The binder covers a largely hydrophobic face of a cupin 2 conserved barrel domain-containing protein from Phytohabitans flavus. This surface is mostly beta strand, with polar side chains and loops around it, and the binder is a 67-residue miniprotein with three helices. None of these designs has been made or tested; structures and binding effects alike are computed.

Target sequence: MVKSEEQTRPVRLDGWRDASLTRIAELPVGVSVVLYEVQPGGCMRLSGQEDHEALMVLAGSGWVEADDGDRQPVGSGHRVSVRPDDSVTIGTERGLALLSIFGGWMLPE

Starting binder: SAEEEKREFFREFYEIWKKAEVDDIENALRVLKKYDSKEAKTLKSILLDILKKKNKKAYEKMKKEVN

Predicted starting complex, target first:
């Protein structure tokens, strides 16, 4: 098992600026748990995902914006949901950390 | 509502993580250690509760480590 803190990497993709990803775990039901950290003035982009991704803000504040939609504020306690066919950009003025659950999502039943 | 959505996230988090291996839970606690928001504290509490049920020695270790 690779330790997640030592595997924090800057993301070098279009739509990403001053942001990093730490993979926390790959869980048995095909679920990845990831920490995104966006530095002041940075942003990240989620698009082309195969599965639903649910994010919880752990620290800081920022905004989420769909490609053709309005920018909405996000902060502590906010949940962001990204469906597979969605594209969003998440950015921040002063810093933002989000915990993401992505993949084989277990729904209530 | 935002409060209901937050509770749903915590419930889903619990259900997913109760199936996790001890090593993954310990790693998650180490990553979350530096965050002290109300939400981060709740997530750490959920992970500690799961860890306690799975491995009491690991729970006692991590409870001290993440404080």
């Amino acid at each position: 098992m690779v330790k997640s803190e030592e595997q924090t990497r800057p993301v070098r993709l279009d739509g990403w600026r001053d942001a990093s990803l730490t993979r926390i775990a790959e869980l048995p039901v095909g679920v990845s748990v990831v920490l995104y950290e966006v530095q002041p003035g940075g942003c990240m982009r989620l698009s082309g995902q195969e599965d639903h991704e649910a994010l919880m803000v752990l620290a800081g504040s920022g905004w989420v914006e769909a490609d053709d939609g309005d920018r909405q504020p996000v902060g502590s306690g906010h949940r962001v949901s990204v469906r597979p066919d969605d594209s969003v950009t998440i950015g921040t003025e002063r810093g933002l950390a989000l915990l993401s659950i992505f993949g084989g999502w277990m729904l209530p039943e | 509502s935002a409060e209901e959505e937050k509770r749903e996230f915590f419930r889903e988090f619990y259900e997913i993580w109760k199936k996790a291996e001890v090593d993954d839970i310990e790693n998650a606690l180490r990553v979350l250690k530096k965050y002290d928001s109300k939400e981060a504290k709740t997530l750490k509490s959920i992970l500690l509760d799961i860890l306690k049920k799975k491995n009491k020695k690991a729970y006692e270790k991590m409870k001290k480590e993440v404080n």

Each round changes the incumbent, the best binder so far, and is judged against it. Changed residues always belong to the binder.

Round 1. Arg30 has no steady contact, Val31 rests on target Ile24 and Leu35, and Glu39 lies against target Met56 and Gly77 while hydrogen-bonding to Ser76. What is your verdict on Arg30Ala/Val31Tyr/Glu39Ile: tighter, looser or the same binding?

Prediction: Looser, so the starting design stays. Ala30 makes no lasting contact, and Tyr31 reaches the backbone of target Ser4 but leaves Leu35. Ile39 keeps the packing without the hydrogen bond. Either loss could matter, but the changes are not separated.

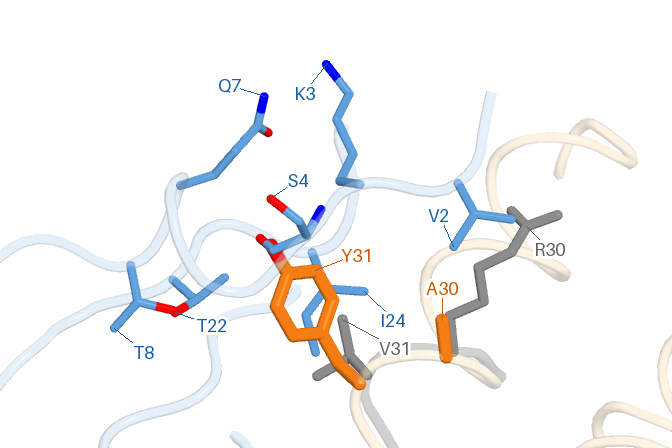
Val31Tyr and Arg30Ala with target Ser4, Thr22 and Ile24; close-ups show old side chains in gray, new ones in orange and target residues in blue. Throughout, dashed lines are the polar contacts of just the one model drawn; the text follows the consensus of the predictions, so the two can differ.

Round 2. Lys19, in a loop, grazes target Pro28, Val29 and Met106. Would Lys19Leu bind less well than the incumbent?

Prediction: No, better, and it becomes the incumbent. Leu19 settles against target Pro28, and binder Asn27 gains a hydrogen bond to target Gln7. An uncharged side chain probably suits this nonpolar edge better.

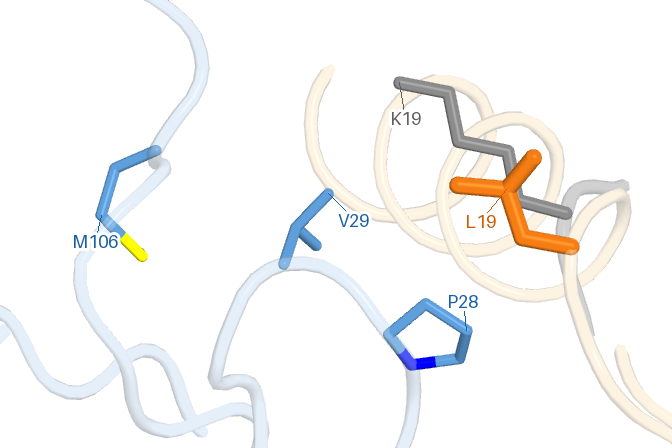
Lys19Leu with target Pro28, Val29 and Met106.

Round 3. Phe9, on the first helix, nestles among target Ala54, Leu55, Met56, Arg79, Leu99 and Ile101. Is Phe9Ile better, worse or the same for binding?

Prediction: Far worse. Ile9 retains only target Met56 and Arg79. The shorter, branched side chain apparently cannot fill the space the ring occupies.

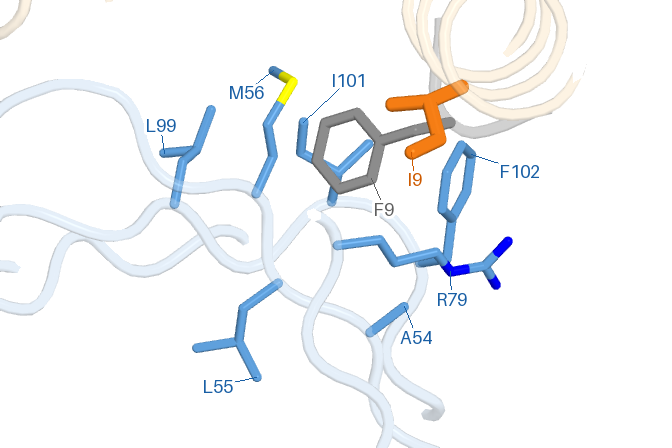
Phe9Ile with target Ala54, Leu55, Met56, Arg79, Leu99 and Ile101.

Round 4. Glu39, on the third helix, touches target Met56 and Gly77 and hydrogen-bonds to Ser76. What's the verdict on Glu39Gly?

Prediction: Unfavorable, with much weaker binding. Gly39 holds no steady contact. Removing the side chain sacrifices both packing and a polar anchor, and glycine may also loosen the helix.

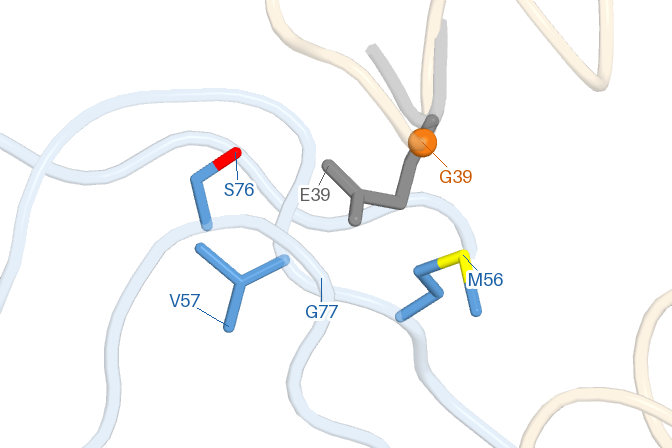
Glu39Gly with target Met56, Val57, Ser76 and Gly77.

Round 5. Phe9 sits in its hydrophobic patch, Trp17 covers target Ile24, Ala25, Leu27 and Val33, and Lys34 forms a salt bridge with target Glu37. With Phe9Leu/Trp17Tyr/Lys34Gln, would the binder be poorer?

Prediction: Yes, poorer. Leu9 keeps only target Met56 and Ile101. Tyr17 hydrogen-bonds to the backbone of target Ile24 but leaves Leu27 and Val33, and Gln34 cannot form the salt bridge. Reduced hydrophobic coverage and the lost charge pair are both plausible causes.

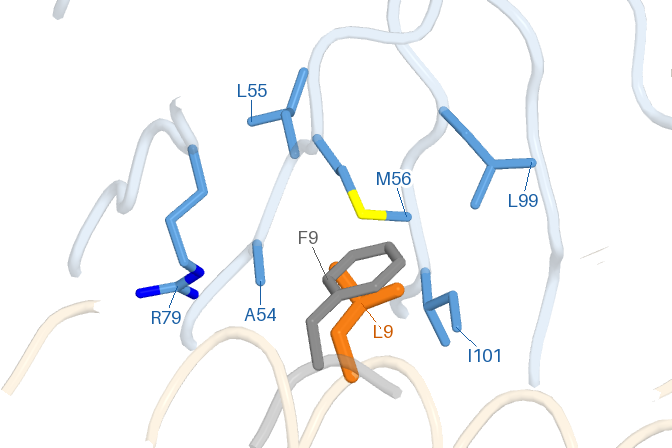
Phe9Leu with target Ala54, Leu55, Met56, Arg79, Leu99 and Ile101.

Round 6. Ile16, on the first helix, leans on target Leu27, Val31 and Ile101. Does Ile16Val give tighter, looser or the same binding?

Prediction: Much looser, and the binder cannot be placed reliably. Valine is a carbon shorter and may weaken the packing in this particular design, though no dependable structure shows it.

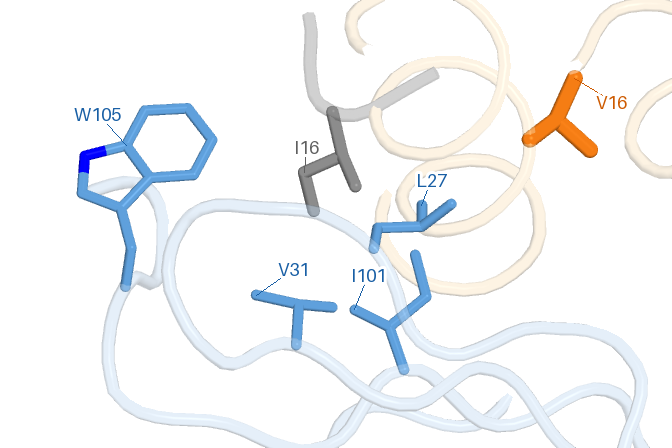
Ile16Val laid onto the earlier design's pose, with target Leu27, Val31, Ile101 and Trp105.

Round 7. Arg11, on the same helix, only brushes target Leu107. Would Arg11His bind less well?

Prediction: No, about as well, and the incumbent stays. His11 has no lasting contact, suggesting that this position contributes little.

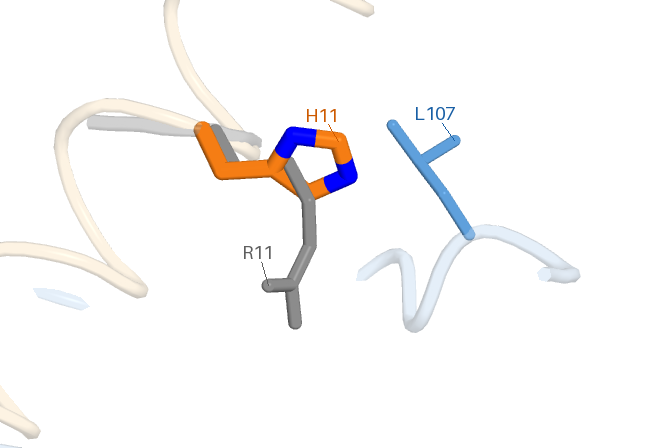
Arg11His with target Leu107.

Round 8. Ser37, in the loop before the third helix, hydrogen-bonds to the backbone of target Leu58. Is Ser37Thr better, worse or the same?

Prediction: Better, and it is carried forward. Thr37 preserves the bond and also touches target Ala59. Its extra methyl group probably adds packing while the hydroxyl keeps its role, although the binder loses contact with target Leu35.

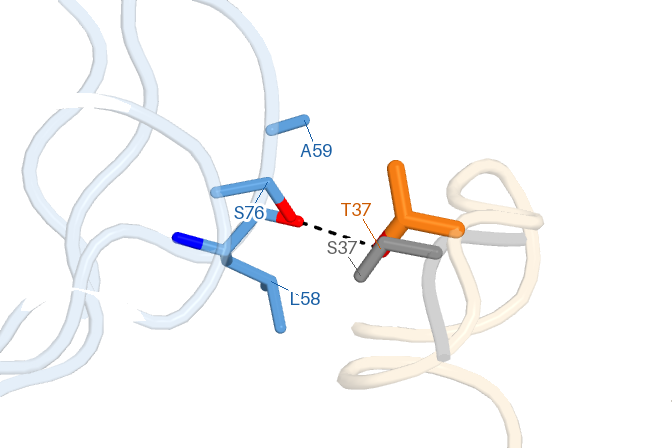
Ser37Thr with target Leu58, Ala59 and Ser76.

Round 9. Ala20 skims target Leu27, Asn27 hydrogen-bonds to target Gln7 and the Ile24 backbone, and Lys34 pairs with target Glu37. What's the verdict on Ala20Val/Asn27Phe/Lys34Arg?

Prediction: Unfavorable, with weaker binding. Arg34 keeps the salt bridge, Phe27 trades hydrogen bonds for packing, and Val20 still makes only glancing contact. Binder Trp17, Leu19 and Asp24 lose contacts along the target's Ala25 to Pro28 stretch, hinting at a disturbed fit, but no single change can be blamed.

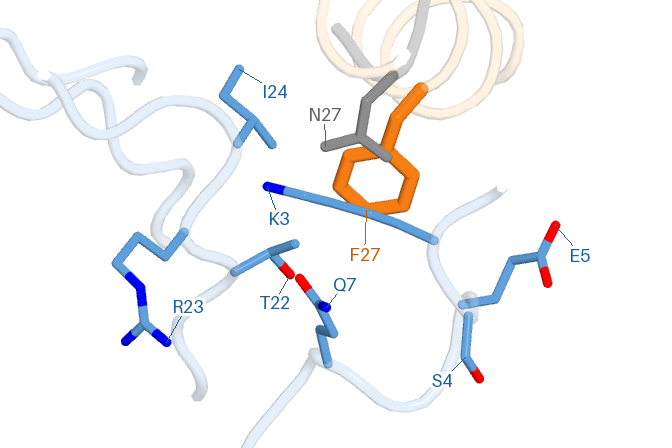
Asn27Phe with target Lys3, Gln7, Thr22 and Ile24.

Round 10. Glu15, on the first helix, has no steady partner on the target. Suppose Glu15Leu were present: would the binder be poorer?

Prediction: Yes, poorer. Leu15 merely grazes target Trp105, and binder Leu19 loses its hold on target Pro28. The new hydrophobic side chain seems to find too little surface to bury against.

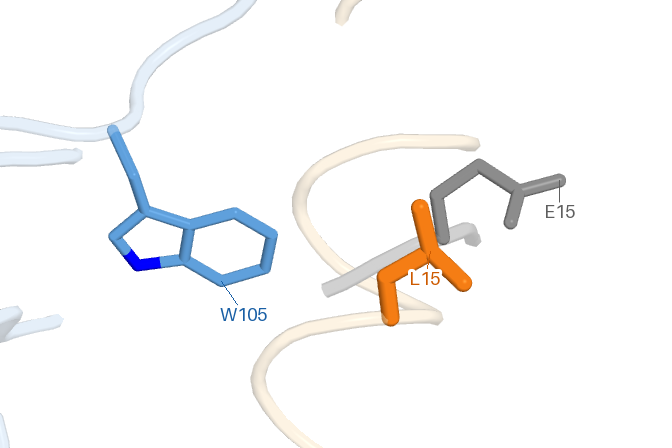
Glu15Leu with target Trp105.

Round 11. Phe10, also on the first helix, rests on target Met56. Your verdict on Phe10Tyr: tighter, looser or the same?

Prediction: About the same, so it is not kept. Tyr10 rests on that methionine too. The ring probably supplies the contact, with the hydroxyl adding little.

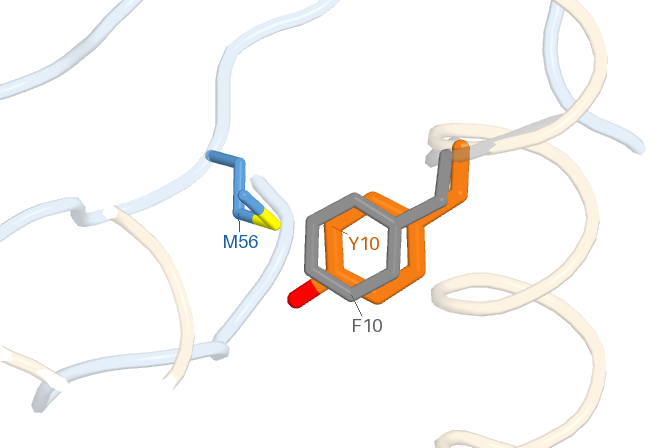
Phe10Tyr with target Met56.

Round 12. Asn27, on the second helix, hydrogen-bonds to target Gln7 and the Ile24 backbone. Would Asn27Phe alone bind less well?

Prediction: No, about as well, leaving the incumbent in place. Phe27 lies against target Lys3, Ser4 and Ile24, which may offset the lost bonds. Round 9's predicted decline therefore seems to need at least one of its other changes.

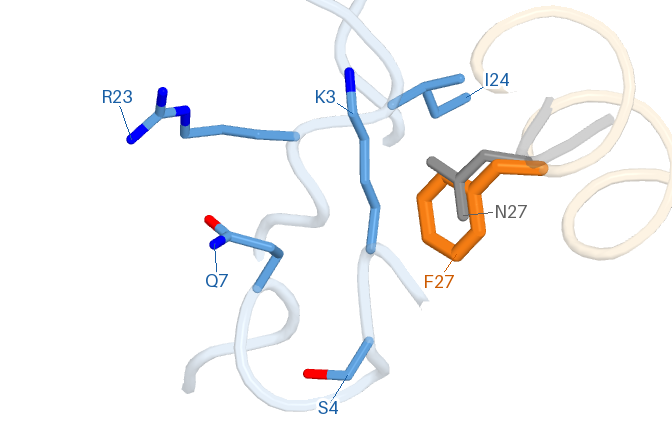
Asn27Phe with target Lys3, Ser4, Gln7 and Ile24.

Round 13. Leu32, on the second helix, has only fleeting contact with target Leu58. Is Leu32Pro better, worse or the same?

Prediction: Far worse. Pro32 makes no steady contact, and binder Asn27 loses its bond to the target's Ile24 backbone. Proline lacks the backbone hydrogen that stabilizes a helix, so distortion of the binder is a likely cause.

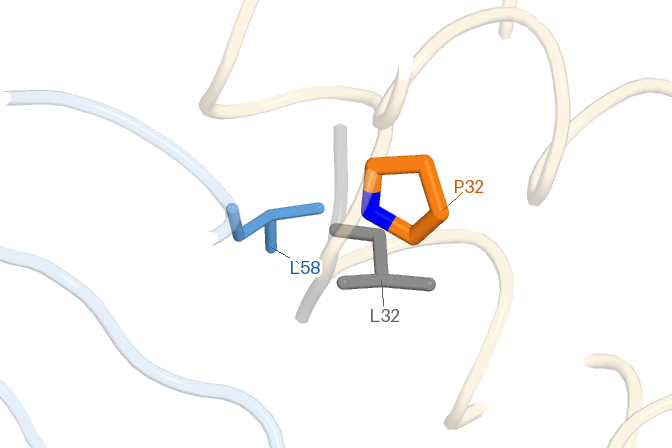
Leu32Pro with target Leu58.

Round 14. Ile16 meets target Leu27, Val31, Ile101 and Trp105, Leu19 rests on target Pro28, and Glu39 lies against target Met56, Ser76 and Gly77, hydrogen-bonding to the serine. What's the verdict on Ile16Val/Leu19Phe/Glu39Gln?

Prediction: Favorable, with improved binding, and all three changes join the incumbent. Val16 keeps isoleucine's partners, so the valine that fares badly in round 6 is tolerated in this setting. Phe19 only brushes target Pro28. Gln39 retains its predecessor's contacts and adds hydrogen bonds to the backbone of target Val57 and Leu58. Its amide can donate hydrogen bonds where glutamate's carboxylate cannot, a plausible benefit that this round does not isolate.

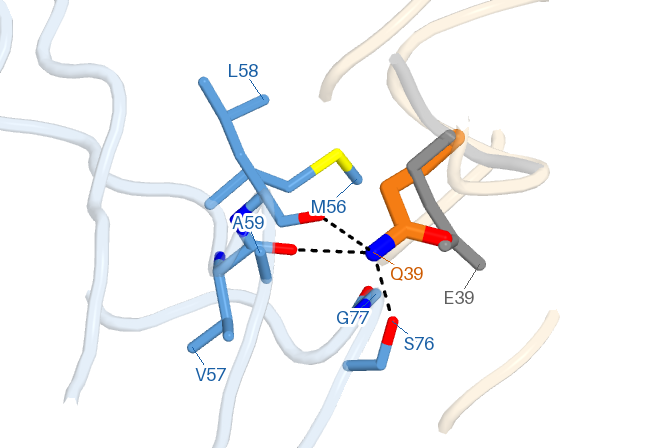
Glu39Gln with target Met56, Val57, Leu58, Ser76 and Gly77.

Round 15. Tyr35, in a loop, hydrogen-bonds to target Glu37 and lies against target Leu58, Ala59 and Ala97. Would Tyr35Phe make a poorer binder?

Prediction: Yes, far poorer, with no trustworthy bound structure. Only the hydroxyl is removed, which suggests that its bond to target Glu37 helps anchor this loop.

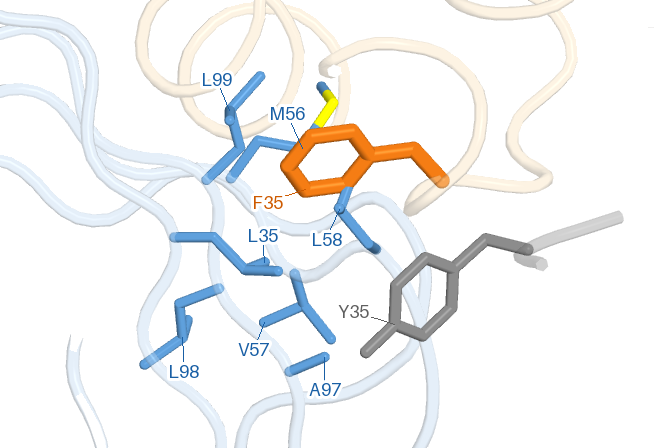
Tyr35Phe laid onto the earlier design's pose, with target Leu35, Leu58 and Ala97.

Round 16. Phe19 makes light contact with target Pro28. Does Phe19Leu give tighter, looser or the same binding?

Prediction: Much looser, and the binder's placement becomes uncertain. So light a contact does not explain this, especially as leucine helps in round 2. Both designs pairing Val16 with Leu19 fare badly, so the larger ring may compensate for the smaller valine.

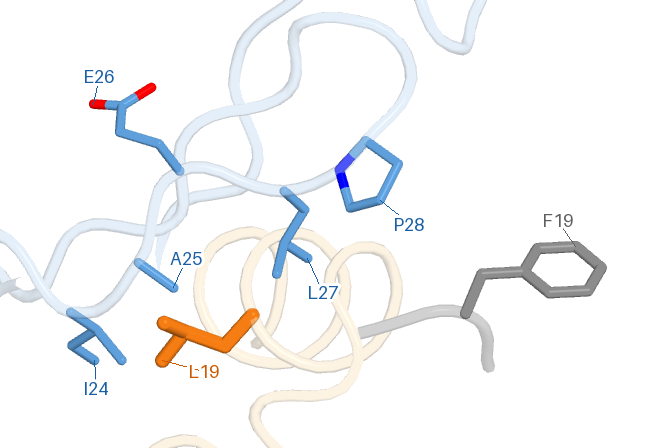
Phe19Leu laid onto the earlier design's pose, with target Ala25, Leu27 and Pro28.

Round 17. Ala20, in the same loop, just reaches target Leu27 and Pro28. Would Ala20Val bind less well?

Prediction: Yes, far less well, and no reliable complex emerges. A branched side chain may crowd or strain this loop, which would also fit round 9.

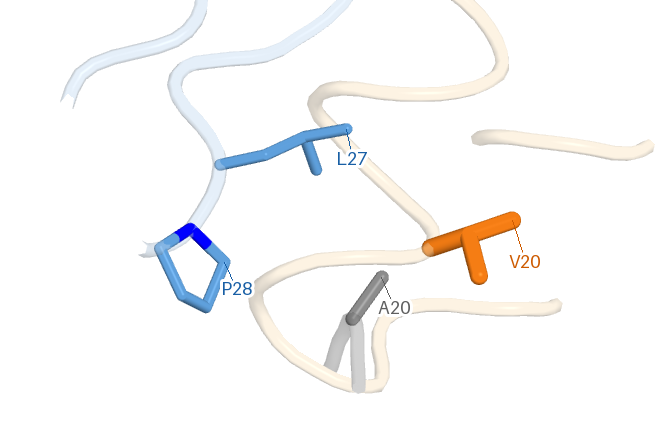
Ala20Val laid onto the earlier design's pose, with target Leu27 and Pro28.

The best design overall is that of round 14, carrying Ile16Val/Lys19Phe/Ser37Thr/Glu39Gln relative to the start. It is predicted to bind far better than the starting design, with a confidently modelled interface.

Final binder: SAEEEKREFFREFYEVWKFAEVDDIENALRVLKKYDTKQAKTLKSILLDILKKKNKKAYEKMKKEVN

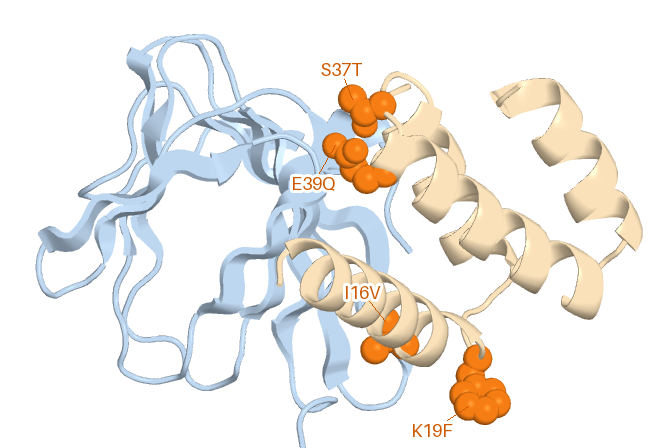
The whole final complex, with the target pale blue, the binder pale orange and side chains that differ from the start as orange spheres.

For this target, the predictions favor broad hydrophobic coverage held by well-placed hydrogen bonds. Binder Phe9 supplies an aromatic ring to the patch around target Met56, Leu99 and Ile101. Phe13 and Trp17 extend that coverage, though neither is varied alone, and position 10 accepts phenylalanine or tyrosine. Binder positions 16 and 19 are best chosen together, with hydrophobic side chains at both and valine at 16 accompanied by phenylalanine at 19.

On the polar side, the models favor binder Tyr35 with its hydroxyl on target Glu37, and Thr37 against the target's Leu58 backbone. The best design also keeps a positive charge at 34 and a long, hydrogen-bonding glutamine at 39. Binder positions 11 and 27 show some latitude. The predictions argue against shrinking Phe9, removing the hydroxyl at 35 or the side chain at 39, enlarging Ala20, placing leucine at 15, or putting proline into the second helix.